Scientist: The target is a thioredoxin from Pseudomonadota, a thiol reductase. Its sequence is: MTMPDSVIPERSELDDSQGPTVVEFGTPWCGYCKAAQPLIDEVIGQASGVWHVRVEDGKGKRLGRSYQVRLWPTLIFLKDGQEQARCVRPESRQALETALERILHNDS

The starting nanobody is: EVQLVESGGGLVQPGRSLTLSCAASGFTARNYLMGWYRQAPGKQRELVAAIGRRSTSYADSVKGRFTISRDNAKNSIYLQMNSLRPEDTALYYCAADRYYGALDYWGQGTQVTVSS

In silico complex, binder last:
Amino acid sequence: MTMPDSVIPERSELDDSQGPTVVEFGTPWCGYCKAAQPLIDEVIGQASGVWHVRVEDGKGKRLGRSYQVRLWPTLIFLKDGQEQARCVRPESRQALETALERILHNDS
Amino acid sequence: EVQLVESGGGLVQPGRSLTLSCAASGFTARNYLMGWYRQAPGKQRELVAAIGRRSTSYADSVKGRFTISRDNAKNSIYLQMNSLRPEDTALYYCAADRYYGALDYWGQGTQVTVSS
């Protein structure tokens, strides 16, 4: 069973969003996604004021296509709807922290 | 350890209200898609309501009567059930989507019985 599509944001909703958002694309069967979860939870999940959205990607999934996601997991770091960084298959705390800092400190 | 603990179920008369609560531990509920499901005897488990960061969704049978909400300070979601009907009788489950649209975490359920 999966959540209905109406609670997963559309691209326009993300484009119009305010503040720091992290959109994480992956699949339930993805080994890289499962392996990365502790690191993602530690760095992103504990960040105050960050909206962290996990979205299934794959065949027929338009949101990941609109961000040109090719590998899983991919994290897109948005500030006021604008992509400031992305992490593909993150393997280090530093990679996630560096990307997160791009959206927490108003760097343009 | 991830846990979801439902509460607030009970026996009520038709037309009355109940509020269900689901307390989450081991993760930050605000960061995940969460929802309420129910299962009546002999029926398949069905979605009742779901809540994401900026949106909610409801089954057609409960629209206008039930409201899902989240309290981030208490790491909890709620289901306000108004104008209850006998057909709302079911075991109600809280669920969380921690893996990209897969409902991997479920509570034990809280029983709601609507009867005269």

Where does it sit?

Colleague: Across the target's N-terminal segment and neighbouring strands, loops and helices. Every structure and outcome here is computed from a modelled interface rather than measured. Numbering is sequential along each chain.

Scientist: Binder Thr56, in CDR2, grazes target Val7. How does T56W change binding?

Colleague: Predicted binding stays about the same, so we keep the starting design. Tryptophan only brushes target Ser6 and Val7, suggesting its bulk goes largely unused.

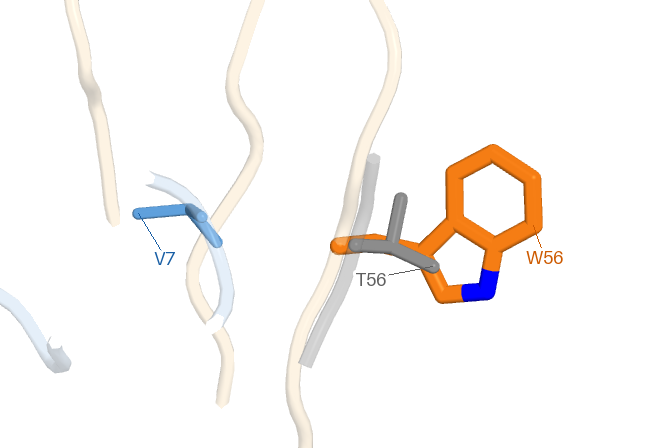
T56W near target Val7, with the old side chain gray, the new one orange and target residues blue. Dashes in these pictures mark polar contacts in a single prediction; the text follows the consensus of the predictions, so the two can differ.

Scientist: Binder Tyr32, in CDR1, hydrogen-bonds to and rests against target Arg54, while the binder's own Arg54, in CDR2, touches target Glu13. Where does Y32F with R54L stand?

Colleague: About level in predicted binding, so neither stays. Phenylalanine loses the hydrogen bond and most of the contact, while leucine still meets Glu13. New packing on target Pro4 and Val7 may compensate.

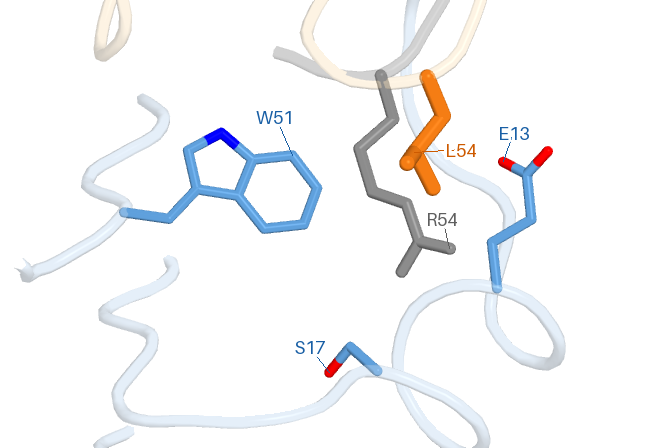
R54L with target Glu13, Ser17 and Trp51.

Scientist: Beside that binder arginine, Ser55 hydrogen-bonds to target Ser6's backbone. Does R54T with S55R improve binding?

Colleague: Yes, in the prediction, making this the best design so far. Threonine only skims target Glu13, but binder Arg55 keeps the backbone bond, lies against target Val7 and forms salt bridges with Glu10 and Glu13. A positive charge reaching both acids probably helps, though the mutations come together.

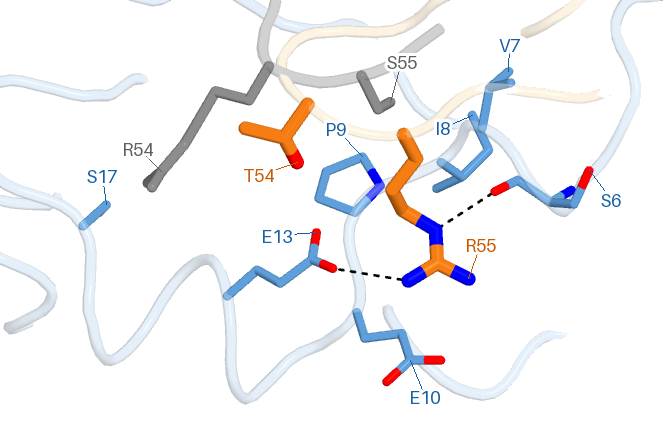
R54T and S55R with target Ser6, Val7, Glu10 and Glu13.

Scientist: Binder Leu103, in CDR3, lies against target Met1, Thr2 and Met3, and binder Thr56 grazes target Val7. Does T56V with L103N hurt?

Colleague: No, predicted binding is essentially unchanged, and neither is kept. Valine still grazes Val7, while asparagine makes no lasting contact. The contacts don't explain why losing leucine's packing costs so little.

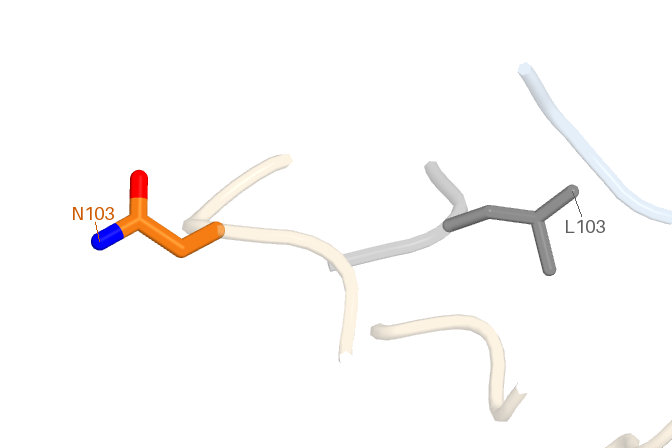
L103N, with the old binder laid onto the new pose.

Scientist: Binder Arg53, in CDR2, rests on target Trp51. Binder Tyr100, in CDR3, hydrogen-bonds to target Glu24 and Gln37 and packs along Glu24 to Pro28, Cys33 and Arg54 to Glu56. What does R53K with Y100E do?

Colleague: It sharply erodes predicted binding and is dropped. The variant has no reliable placement. I suspect the cost lies in replacing an enclosed ring with a negative charge near target Glu24 and Glu56, but this pair alone cannot show that.

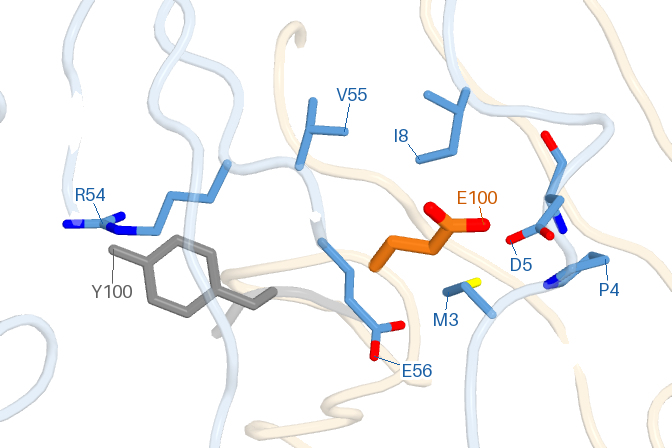
Y100E laid onto the earlier pose, near target Arg54, Val55 and Glu56.

Scientist: Where does R53K alone stand, changing just the residue on target Trp51?

Colleague: Level with the best design so far in predicted binding, so arginine stays. Lysine, also long and positive, still lies on Trp51, and binder Arg30 and Asn31 gain hydrogen bonds to the target backbone. This points to Y100E as the cause of the previous loss.

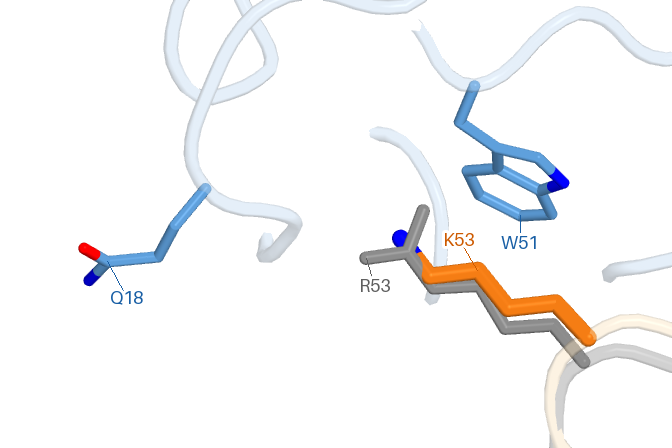
R53K with target Gln18 and Trp51.

Scientist: Binder Ala50, in CDR2, sits against target Pro4, and binder Leu103 covers the target's first three residues. Does A50S with L103Y improve binding?

Colleague: No, predicted binding is worse, and both are discarded. The pose is too uncertain to give contacts. Polar serine may suit the proline poorly, or tyrosine may crowd the target's N-terminus.

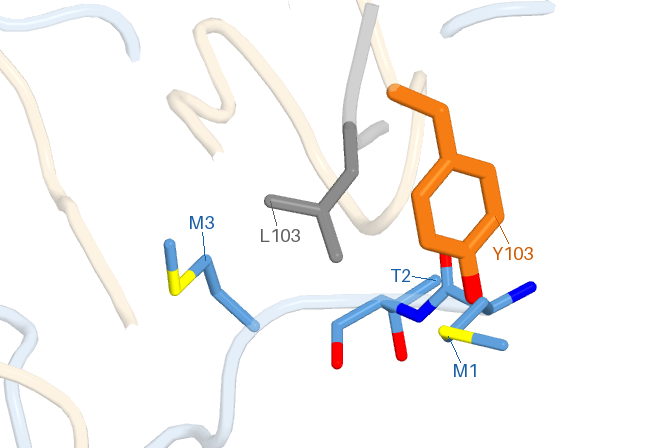
L103Y laid onto the earlier pose, beside target Met1, Thr2 and Met3.

Scientist: Binder Ile51, in CDR2, lightly touches target Val7, as CDR3's Ala102 does target Met1. Does I51P with A102G hurt?

Colleague: Yes, predicted binding falls greatly, with no dependable pose, so neither stays. Proline removes a backbone hydrogen-bond donor and glycine adds flexibility, so either might disturb the binder's shape.

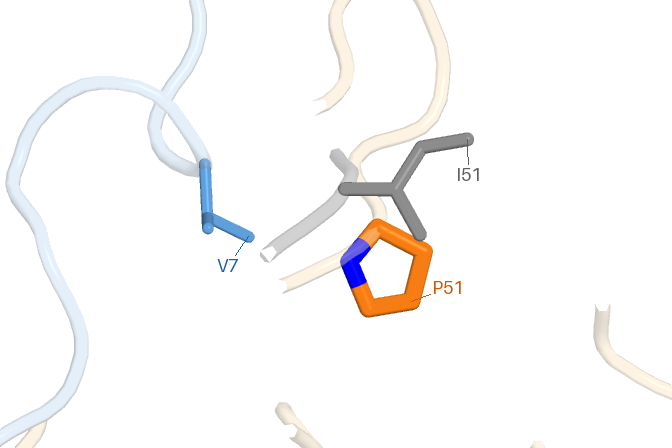
I51P near target Val7.

Scientist: Binder Tyr99, in CDR3, leans on target Gln37. How does Y99L change binding?

Colleague: It leaves predicted binding much as it is and isn't adopted. Leucine meets target Pro28 and Gln37, so the ring seems dispensable. Elsewhere, binder Asn31 gains contact with target His52, but binder Arg98 approaches the like-charged target Arg54.

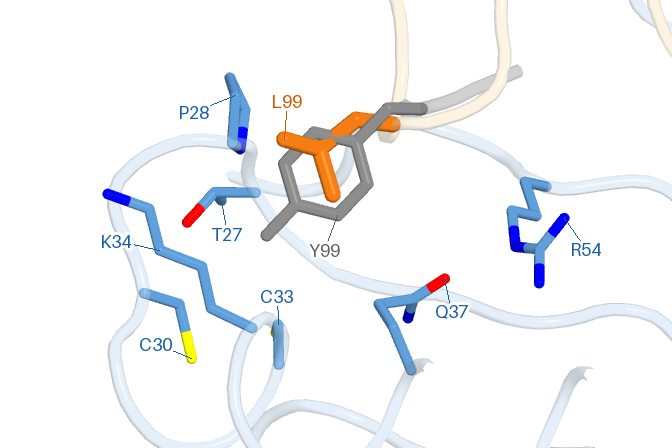
Y99L with target Pro28, Lys34 and Gln37.

Scientist: Y99M with Y100T replaces both that tyrosine and its extensively packed neighbour. Where does this variant stand?

Colleague: Behind the best design so far in predicted binding, so both tyrosines stay. No trustworthy pose emerges. Since position 99 tolerates leucine, the likelier cause is that threonine cannot fill Tyr100's space.

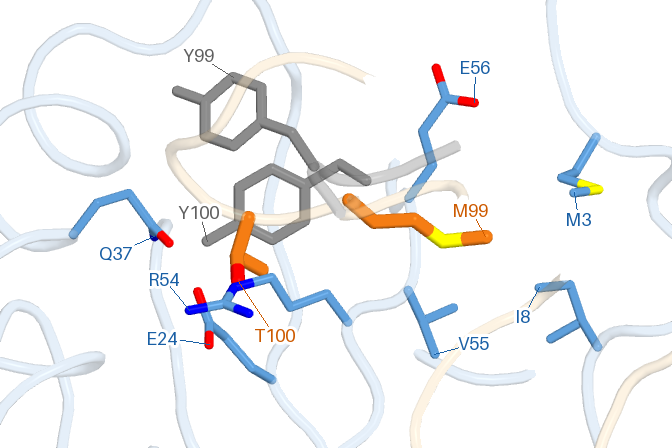
Y99M and Y100T laid onto the earlier pose, near target Glu24, Gln37 and Arg54.

Scientist: Binder Gly52, in CDR2, brushes target Val7, and CDR3's Arg98 forms a salt bridge with target Asp41. Does G52Y with R98V improve binding?

Colleague: No, predicted binding is far worse, the placement is uncertain, and the pair is dropped. Tyrosine may not fit where glycine sits, and valine cannot make the salt bridge. Either could be responsible.

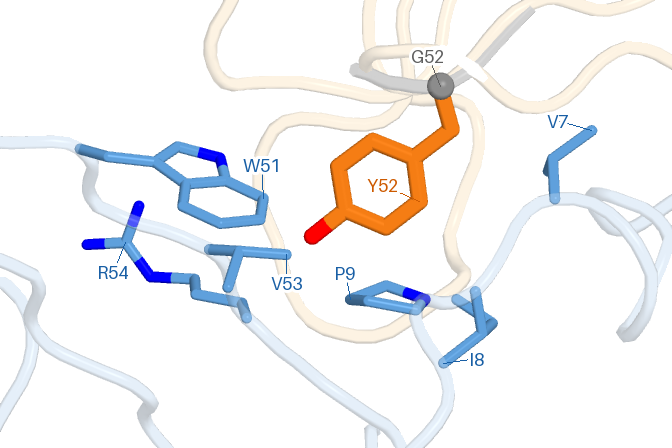
G52Y laid onto the earlier pose, near target Val7, Ile8 and Trp51.

Scientist: Binder Arg55 pairs with target Glu10 and Glu13 and contacts Ser6 and Val7. Does R55G hurt?

Colleague: Yes, it weakens predicted binding, so arginine stays. The new pose is unresolved, but glycine has no side chain to reach those acids. That supports Arg55's part in the earlier gain.

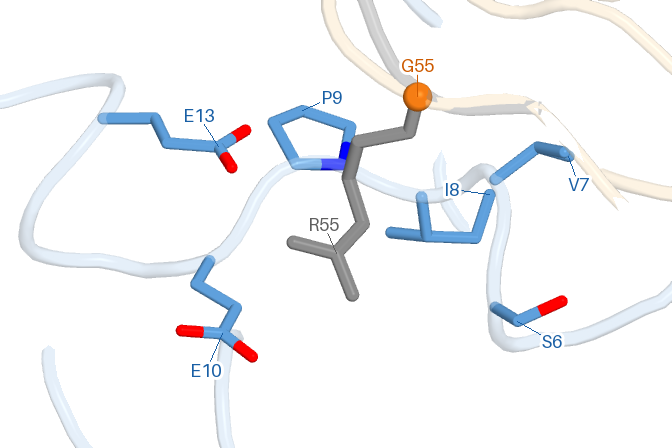
R55G laid onto the earlier pose, near target Ser6, Glu10 and Glu13.

Scientist: Back to binder Ala50, against target Pro4. What does A50V do?

Colleague: It erodes predicted binding and is set aside, with no clear pose. Valine is also nonpolar but branched, so I infer there is little spare room here.

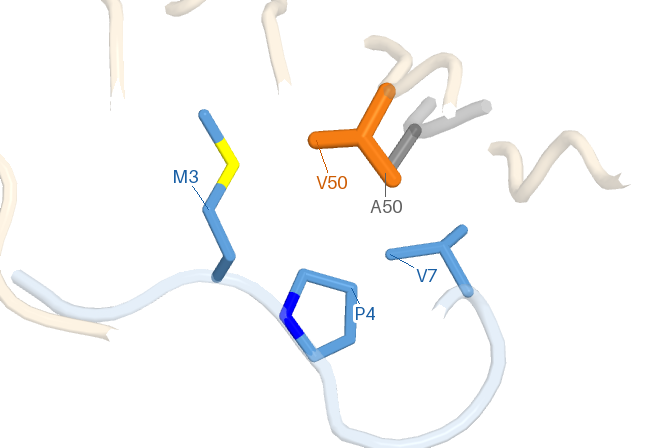
A50V with target Met3, Pro4 and Val7.

Scientist: Binder Gly52 skims target Val7, and binder Tyr99 rests on target Gln37. Where does G52V with Y99N stand?

Colleague: Behind in predicted binding, without a reliable placement, so neither is kept. Both variants replacing Gly52 lose ground, hinting at crowding, but neither isolates it. Asparagine may also pack less well than tyrosine or leucine.

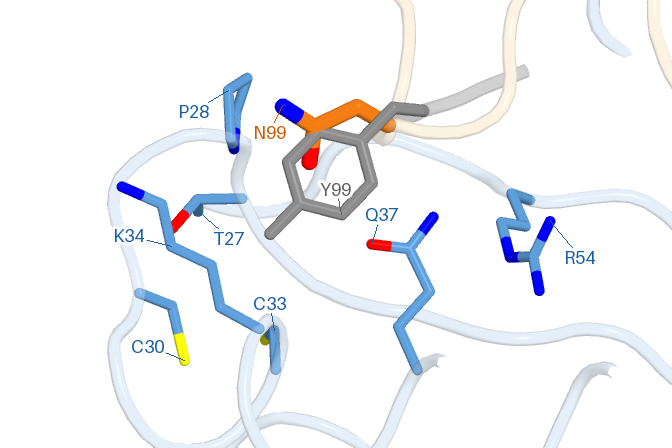
Y99N with target Pro28, Lys34 and Gln37.

Scientist: In CDR3, Ala96 has no lasting target contact and Ala102 just reaches target Met1. Does A96S with A102Y improve binding?

Colleague: Yes, predicted binding improves, and this becomes the best design so far. Binder Tyr102 lies against target Thr2, Pro28 and Glu56 and hydrogen-bonds to Glu56, while binder Ser96 stays out of contact. Binder Asn31 also engages target His52, though binder Tyr37 and Asp97 lose contacts near the target's N-terminus. The ring's reach and hydroxyl probably explain the gain, but serine could contribute indirectly.

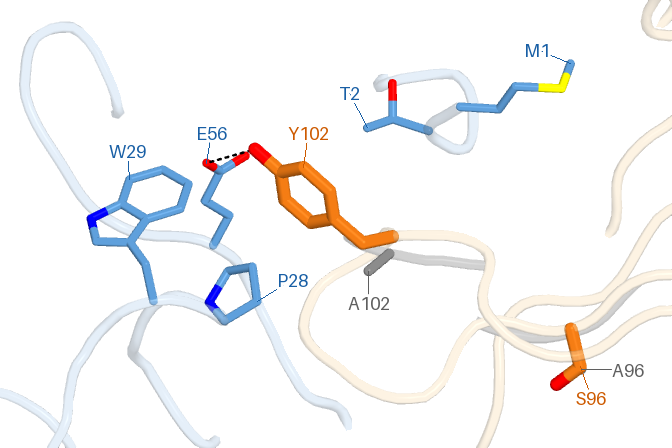
A96S and A102Y with target Thr2, Pro28, Trp29 and Glu56.

Scientist: Binder Tyr32 touches and hydrogen-bonds to target Arg54. Does Y32H hurt?

Colleague: No, it helps predicted binding greatly and is kept. Histidine itself makes no steady target contact. However, binder Tyr99 now meets target Arg54, and binder Tyr100 forms a backbone-to-backbone hydrogen bond with it. The smaller ring may let CDR3 settle closer, which phenylalanine, in the earlier paired variant, may be too large to allow. That remains an inference.

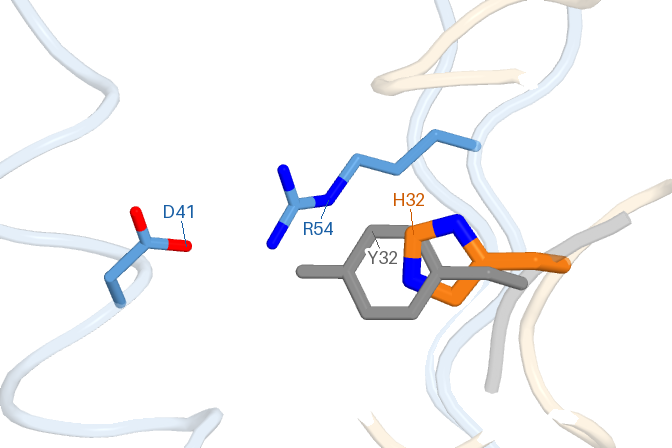
Y32H with target Asp41 and Arg54.

Scientist: Which design is best overall?

Colleague: The one carrying Y32H, R54T, S55R, A96S and A102Y. It is predicted to bind far better than the start, with a confidently modelled interface. Its sequence is: EVQLVESGGGLVQPGRSLTLSCAASGFTARNHLMGWYRQAPGKQRELVAAIGRTRTSYADSVKGRFTISRDNAKNSIYLQMNSLRPEDTALYYCASDRYYGYLDYWGQGTQVTVSS

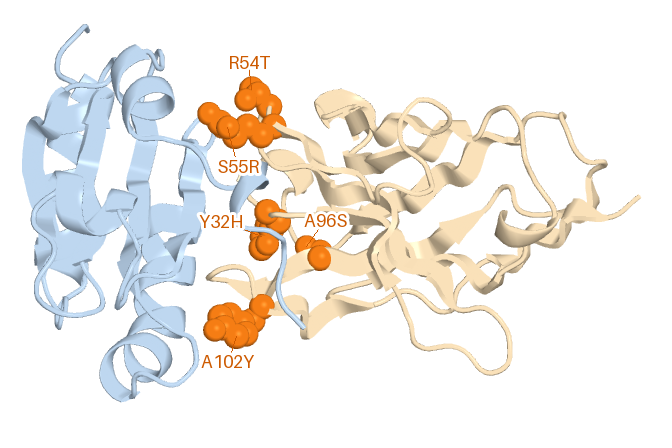
The final complex, with the target pale blue, the binder pale orange and the mutated side chains as orange spheres.

Scientist: What does this target want from a binder?

Colleague: The predictions favor tyrosine at binder position 100, packed broadly and hydrogen-bonded to target Glu24 and Gln37, and another at 102 reaching target Pro28 and Glu56. They favor arginine at 55 for target Glu10 and Glu13, and histidine over tyrosine at 32. Binder Leu33, Tyr37, Leu47 and Trp106 give the target's N-terminal segment a largely nonpolar surface, while binder positions 53, 56 and 99 tolerate some substitution.

They disfavor enlarging binder Ala50 to valine or stripping away Arg55's side chain. Less certainly, because the evidence comes from paired mutations, they argue against acidic or small residues at 100, added bulk at 52, proline at 51 and losing Arg98's salt bridge.